Designing a minibinder against HypA

The target is the hydrogenase maturation factor HypA from the FCB group of bacteria.

Target sequence: MHELAIAQSIIEIAEKEAKNHNSSTIKKIKVQIGEFSGVVKEALEFSFEIAKNGTPAENAQLEIEIVKFKAICKTCNFTLEKIDDFNLFCPNCENVLEIISGREMRIEYIEIE

Starting minibinder: RRIPLNLEWTPEFIIEKVNGKYRVEAFLRRPDGSLTLVAVGENLTKKEVFENVMEAPKHIFAQ

This is the structural model for those sequences.
């Protein structure tokens, strides 16, 4: 259910942009999904195949890039690629970590005819 | 032909410490670049901050 609604939104956005560029055919939609976004890649792929029927994206390829988690402590100036103990605070200074990547839900580009 | 969009629709968060606990504000960025506050979590522990920020905001948005 969650991934179906996301797939529908992706298609709606792509359709609007294709119309803005005078196209009725979408060939590809590229998305970036953070590993901590809560979205399951395979479920989104399945949902996309269902949602695209009867739309300008009916023959479109969905390409999904999974973006790895990365955070930085600006005080200590180091990066973390994993969060231990389910904590968003620097293990050295306890300041809140700045998340650099890993929560994305982004449409990078579409390809149209 | 390729049309770059770079459109993101996940919430953005502001986290602050208040009275020894944490407050998390969740915003949605609108197409014009403005932010709309859509949820607030208060009196959170560090673990609850993680849960609301990293595990989808079900503790903030699930009302």
């Amino acid at each position: 259910m969650h991934e179906l609604a996301i797939a529908q939104s992706i298609i709606e956005i792509a359709e609007k942009e294709a119309k803005n560029h005078n196209s009725s055919t979408i060939k590809k939609i590229k998305v970036q999904i953070g590993e901590f976004s809560g979205v399951v890649k395979e479920a989104l792929e399945f949902s996309f195949e269902i949602a695209k029927n009867g739309t300008p994206a009916e023959n479109a390829q969905l390409e999904i890039e999974i973006v790895k988690f990365k955070a930085i402590c600006k005080t200590c100036n180091f990066t973390l690629e994993k969060i231990d103990d389910f904590n968003l605070f620097c293990p050295n200074c306890e300041n809140v970590l700045e998340i650099i990547s890993g929560r994305e839900m982004r449409i990078e580009y579409i390809e149209i005819e | 032909r390729r049309i770059p969009l770079n459109l993101e629709w996940t919430p953005e968060f502001i986290i602050e410490k208040v009275n020894g606990k944490y407050r998390v504000e969740a915003f949605l960025r609108r197409p014009d670049g403005s932010l709309t506050l859509v949820a607030v979590g208060e009196n959170l522990t560090k673990k609850e901050v993680f849960e609301n920020v990293m595990e989808a905001p079900k503790h903030i948005f699930a009302q």

All structures and binding outcomes described here come from computed predictions, not from measurements.

1. True or false: Ile15Lys is predicted to outperform the starting design in binding the target. False, the two tie. In the binder's second strand, lysine keeps isoleucine's packing against target Val96 and adds a hydrogen bond to the backbone of target Leu97. Its long hydrocarbon stem probably stands in for isoleucine, but the extra bond brings no clear benefit. The starting design stays.

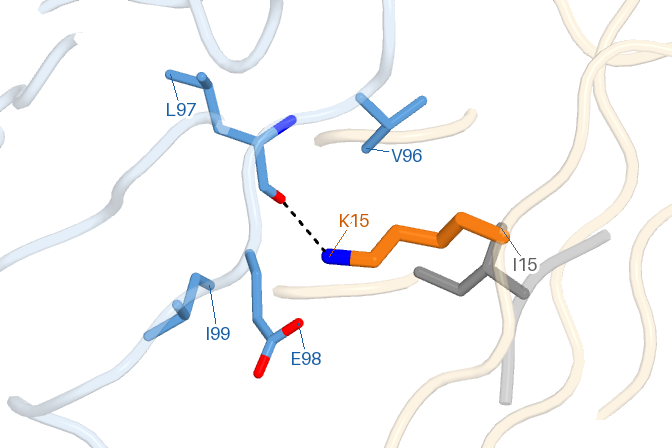
Ile15Lys near target Val96 and Leu97, with the old side chain gray, the new one orange and target residues blue. These views use one predicted model apiece and draw its polar contacts as dashes; the text follows the consensus of the predictions, so the two can differ.

2. Where does Val18Glu stand relative to the starting design in predicted binding? Far ahead. Neither side chain at this second-strand position makes steady contact with the target. Elsewhere, binder Pro11 gains packing on target Arg103 and binder Glu8 on the like-charged target Glu104, while binder Leu5 and Trp9 each lose a hydrophobic contact. These shifts do not explain so large a gain. Val18Glu is carried forward as the best design so far.

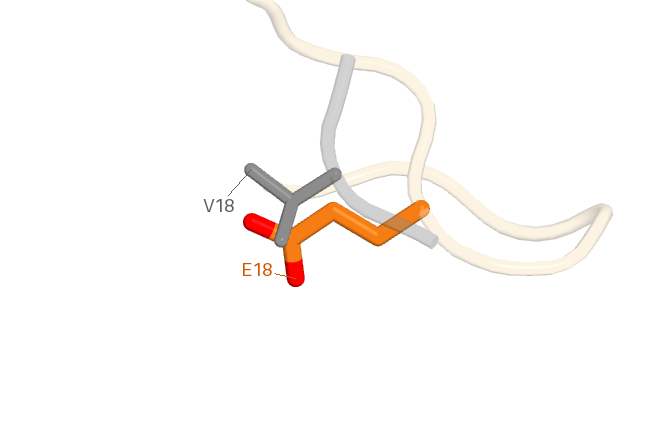
Val18Glu, with no target residue close enough to be drawn.

3. Would Leu7Tyr make a stronger or weaker predicted binder? Much weaker. This second-strand position keeps its backbone hydrogen bond with target Ile107, and the tyrosine adds packing on target Ile13. However, the contacts that appeared in the previous trial vanish. The larger ring may shift how the strand sits, though that is only an inference. Leu7 stays.

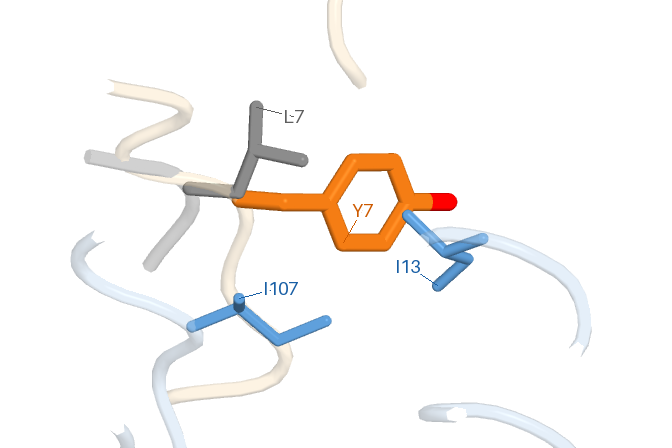
Leu7Tyr beside target Ile13 and Ile107.

4. What is the expected outcome of Arg2Tyr/Ile3Arg/Phe61Leu? Greatly diminished binding. The variant has no reliably modelled position on the target, so only the old contacts can guide us. In the binder's first strand, Arg2 forms a salt bridge with target Glu111, and Ile3 rests on target His21, Ile110 and Ile112. Binder loop residue Phe61 lies against target Ile6, Ser37, Glu104 and Met105. Removing the salt bridge, putting a charge on a hydrophobic patch or shrinking the ring could each hurt. None is kept.

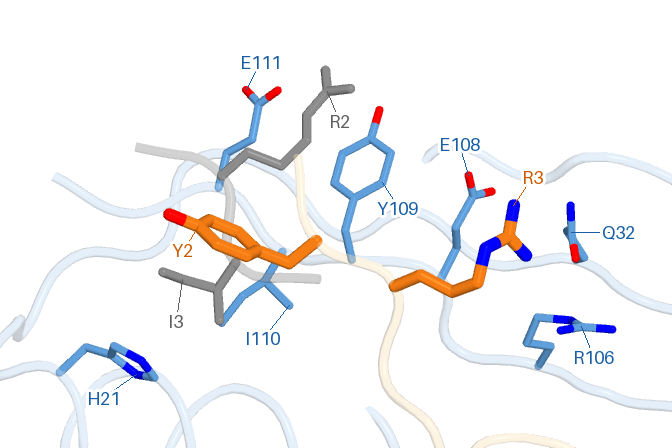
Arg2Tyr and Ile3Arg, laid onto the earlier design's pose, near target His21, Tyr109, Ile110 and Glu111.

5. Is the binder predicted to bind better with Leu5Arg/Glu8Ala/Ala62Val? No, far worse. Again, no dependable arrangement of the complex emerges. Before the change, the binder's loop residues Leu5 and Ala62 touch target Glu17 and His2, respectively, and its Glu8 forms a salt bridge with target Arg106. Alanine cannot supply that charge pairing, which is one possible cause among the three replacements. All are dropped.

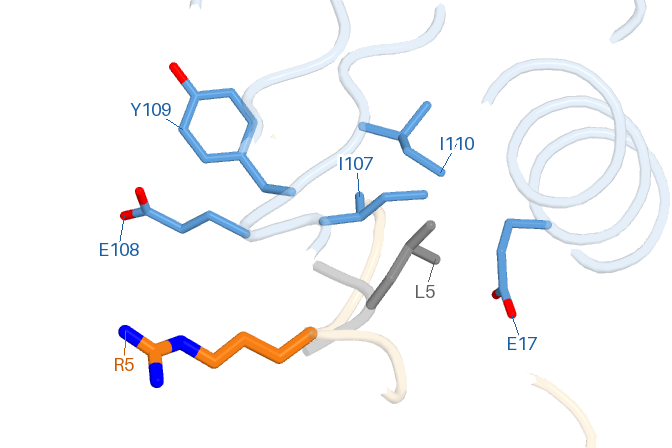
Leu5Arg near target Glu17, Ile107 and Glu108.

6. True or false: Trp9Met/Phe50His/Met54Phe is predicted to outperform the best design so far. False, it falls far short. In the second strand, methionine preserves tryptophan's contacts with target Ile13, Met105 and Ile107 and adds Ile10. In the binder's helix, Phe54 keeps target Phe36 and trades Arg103 for Leu88 and Ile99. The clearest loss is at binder position 50: phenylalanine covers target Ile83, Phe86, Asn87 and Leu88, whereas histidine only grazes Phe86 and Leu88. A smaller, polar ring may suit this oily patch poorly, but its effect is not isolated. The variant is set aside.

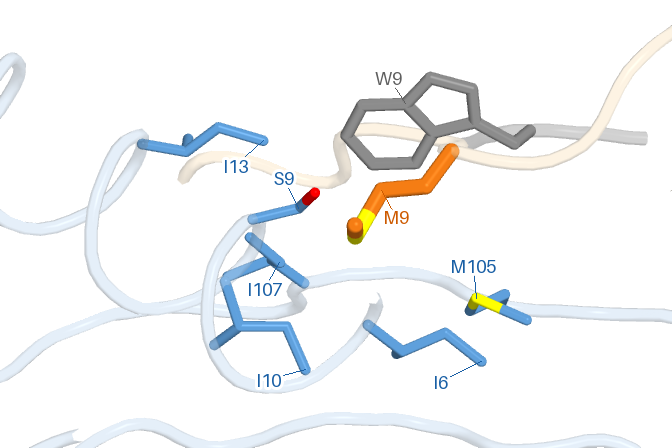
Trp9Met among target Ile10, Ile13, Met105 and Ile107.

7. Where does Leu5Val stand against the best design so far in predicted binding? Behind it. In the loop after the binder's first strand, valine keeps the contact with target Glu17 and the backbone bond with Glu108, and adds packing on target Ile107, Tyr109 and Ile110. Meanwhile binder Pro11 loses target Arg103. The contacts give no clear reason for the decline, and touching more residues evidently guarantees nothing. Leu5 stays.

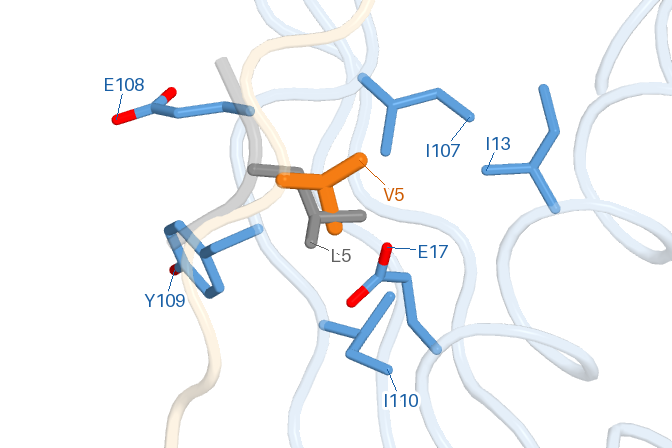
Leu5Val beside target Glu17, Ile107, Tyr109 and Ile110.

8. Would you expect a stronger or weaker binder from Glu8Asp/Phe13Tyr/Phe50His? A much weaker one. In the binder's second strand, aspartate retains the salt bridge with target Arg106 but leaves target Glu104, and Tyr13 only brushes target Arg103, where phenylalanine packs. In the helix, His50 holds on to target Phe86 alone. This is the second steep drop involving Phe50His, which casts suspicion on it without clearing the other replacements. None is adopted.

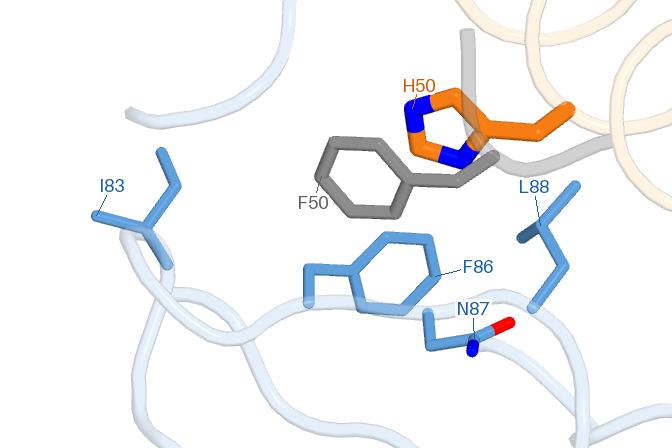
Phe50His facing target Ile83, Phe86, Asn87 and Leu88.

9. What is the expected outcome of Phe50Ile? Sharply reduced binding. The complex can no longer be modelled with confidence, and this time one replacement is responsible. Isoleucine is hydrophobic, but short and branched. Together with the histidine variants, this suggests that the target patch around Phe86 and Leu88 needs a broad, nonpolar ring from the binder's helix. Phe50 stays.

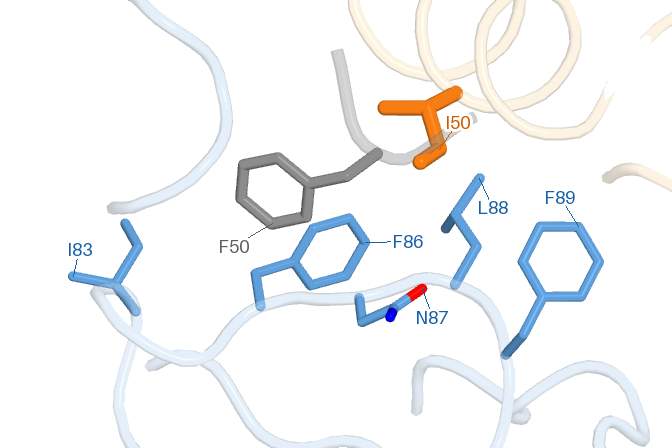
Phe50Ile near target Ile83, Phe86, Leu88 and Phe89.

10. Does predicted binding improve with Pro11Asn/His59Phe/Ala62Pro? Yes, it does. In the binder's second strand, asparagine replaces proline's packing on target Arg103 with a hydrogen bond. Helix residue Phe59 lightly touches the same arginine, where histidine has no steady contact, and loop residue Pro62 gives up alanine's contact with target His2. A polar partner plausibly suits the arginine, but the credit belongs to the group. All three are carried forward.

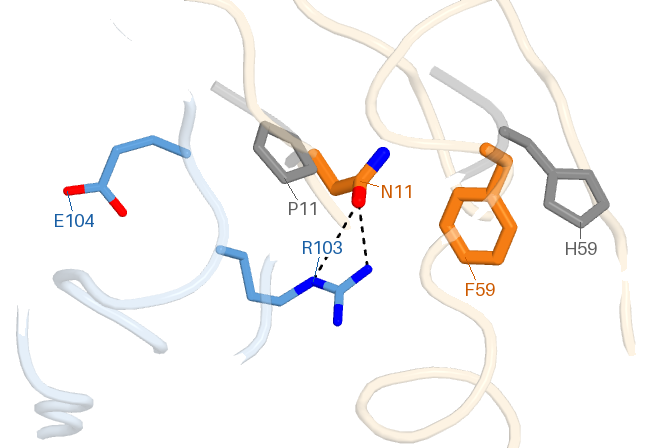
Pro11Asn and His59Phe near target Arg103 and Glu104.

11. True or false: on this new background, Leu5Val is predicted to outperform the best design so far. False, they are about level. Valine keeps the backbone bond with target Glu108 and exchanges leucine's contact with target Glu17 for Ile107 and Tyr109. The replacement that hurt in trial 7 is now neutral, so its effect seems to depend on the rest of the binder. It is not adopted here.

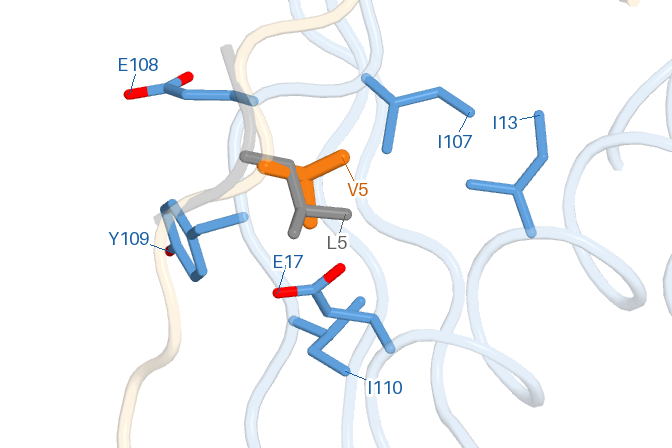
Leu5Val near target Glu17, Ile107 and Tyr109.

12. Where does Pro4Glu stand relative to the best design so far in predicted binding? Level with it. This first-strand proline only skims target Glu108 and Tyr109. Glutamate brings a like charge near target Glu108 at no evident cost, perhaps because water screens the repulsion. Pro4 stays.

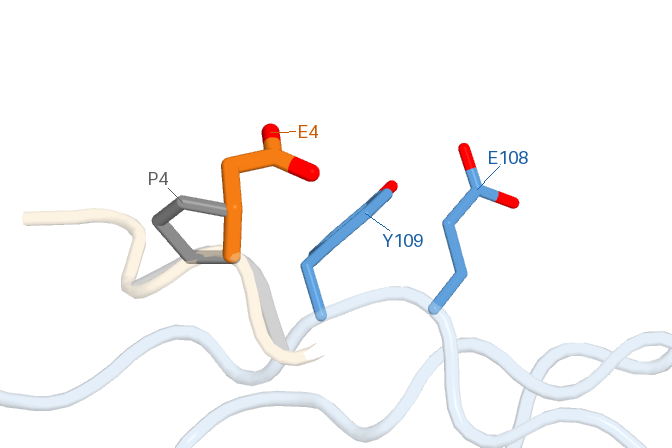
Pro4Glu beside target Glu108 and Tyr109.

13. Would Pro57Val give a stronger or weaker predicted binder? Stronger. Proline, in the binder's helix, hardly reaches target Arg103, while valine packs on the target loop at Phe36 and Ser37. Binder Asn11 also switches to backbone hydrogen bonding with target Arg103, although binder Phe13 loses its packing there. Valine offers a nonpolar surface to the target's ring and restores the backbone NH that proline lacks, and either could help. Pro57Val is carried forward.

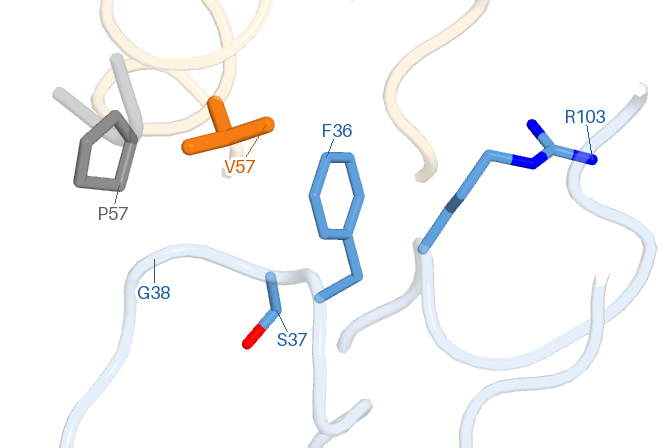
Pro57Val near target Phe36, Ser37 and Arg103.

14. What is the expected outcome of Phe13Leu? Essentially unchanged binding. At this second-strand position, leucine packs on target Phe36, which phenylalanine only grazes, but binder Val53 loses its contact with that same ring. One hydrophobic contact may simply be substituting for another. Phe13 stays.

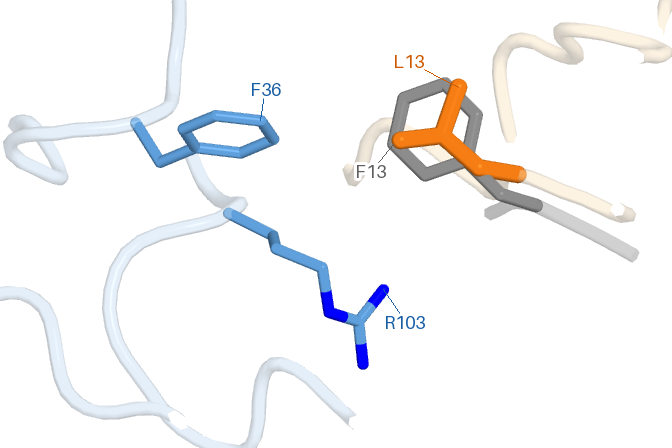
Phe13Leu near target Phe36 and Arg103.

15. Is the binder predicted to bind better with Leu5Val/Asn6Gly/Thr45Ser? Yes, better. Val5 again swaps target Glu17 for Ile107 and Tyr109. In the second strand, Gly6 loses asparagine's hydrogen bond and packing with target Arg106, yet keeps the backbone bonds with target Ile107 and Glu108. Binder loop position 45 has no steady contact either way. Farther off, binder Phe13, Val49 and Phe50 gain packing on target Phe36, Phe89 and Leu88, respectively. Since Leu5Val alone has not helped, the other replacements or the combination probably matter. All three are kept.

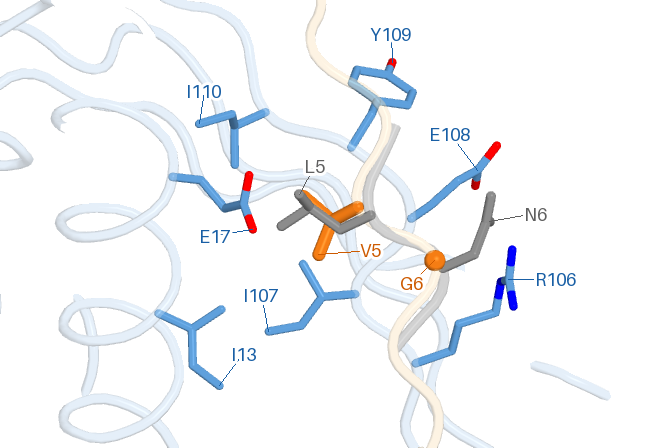
Leu5Val and Asn6Gly along target Arg106, Ile107, Glu108 and Tyr109.

16. True or false: Val53Ala is predicted to outperform the best design so far. False, it underperforms. This helix valine lightly touches target Phe36 and Leu88, and alanine reaches only Phe36. Binder Ile15 also loses target Leu88, and binder Phe50 loses target Asn87. Valine's bulk may support the surrounding hydrophobic cluster despite its faint direct contacts. Val53 stays.

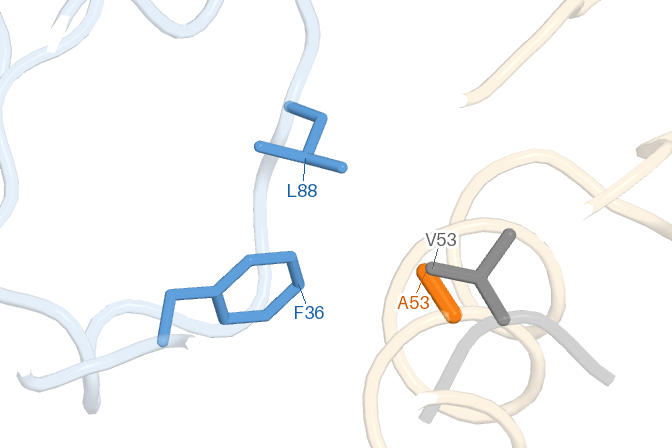
Val53Ala near target Phe36 and Leu88.

17. Where does Phe13Pro/Lys58Arg/Phe61Ala stand against the best design so far in predicted binding? Far behind. Binder position 13 moves from target Phe36 to Arg103, and helix position 58 stays marginal, near target His2. Loop residue Ala61 touches target His2 and Ile6, but loses phenylalanine's backbone bond to His2 and its packing on target Ser37, Glu104 and Met105. Both the missing ring and a proline within a strand are plausible causes. The variant is dropped.

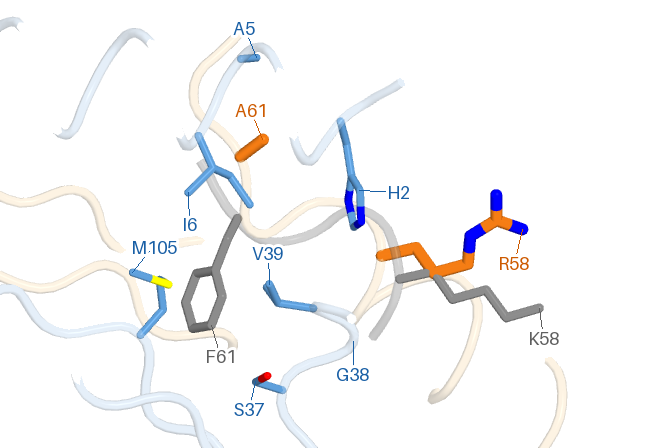
Phe61Ala and Lys58Arg near target His2, Ile6, Ser37 and Met105.

18. Would you expect Glu8Pro/Tyr22His/Phe59Val to make a stronger or weaker binder? Much weaker. Third-strand His22 packs on target Phe89 as tyrosine does, and binder position 59 has no steady contact before or after. Pro8 still touches target Glu104 and Arg106 but forms no salt bridge. Nearby, backbone bonds from binder Gly6 to target Glu108 and from binder Leu7 to target Ile107 disappear. Proline probably distorts the strand pairing, though it is not tested alone. None is kept.

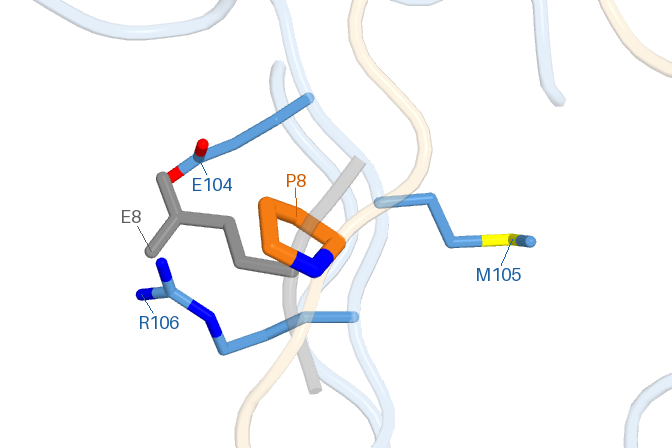
Glu8Pro beside target Glu104, Met105 and Arg106.

The best design overall comes from trial 15 and carries Leu5Val/Asn6Gly/Pro11Asn/Val18Glu/Thr45Ser/Pro57Val/His59Phe/Ala62Pro. Its interface is confidently modelled, and it is predicted to bind far better than the starting design.

Final sequence: RRIPVGLEWTNEFIIEKENGKYRVEAFLRRPDGSLTLVAVGENLSKKEVFENVMEAVKFIFPQ

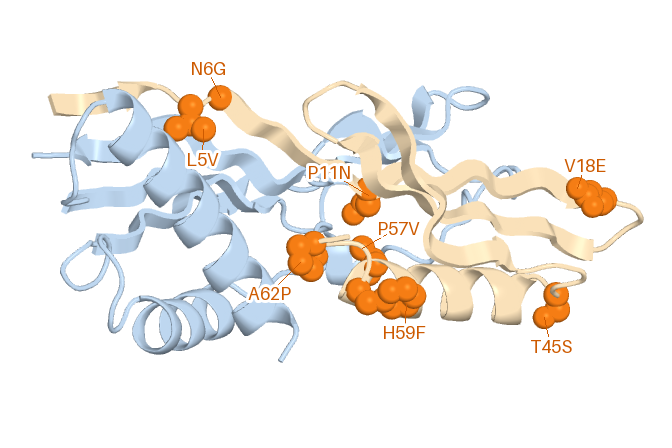
The whole final complex, with the target pale blue, the binder pale orange and side chains that differ from the start as orange spheres.

The predictions favor a binder whose first two strands pair, backbone to backbone, with the target from Arg103 to Ile112. Along this stretch, binder Arg2 and Glu8 complement the charges of target Glu111 and Arg106, and Asn11 hydrogen-bonds with target Arg103. Binder Ile3, Leu7 and Trp9 cover the target's isoleucines, while Phe61 lies against target Met105. Of these, only Leu7 is tested alone, and it is strongly preferred over tyrosine.

The predictions also favor nonpolar side chains from the binder's helix against target Phe36, Phe86 and Leu88: phenylalanine at 50, valine over alanine at 53, and valine over proline at 57. Glutamate is preferred to valine at binder position 18, although it makes no steady contact. The changes to avoid are losing the Phe50 ring, putting tyrosine at 7 and trimming Val53. Less certainly, the predictions also disfavor proline at 8 or 13, a smaller side chain at 61, and removing either the Arg2 or the Glu8 salt bridge.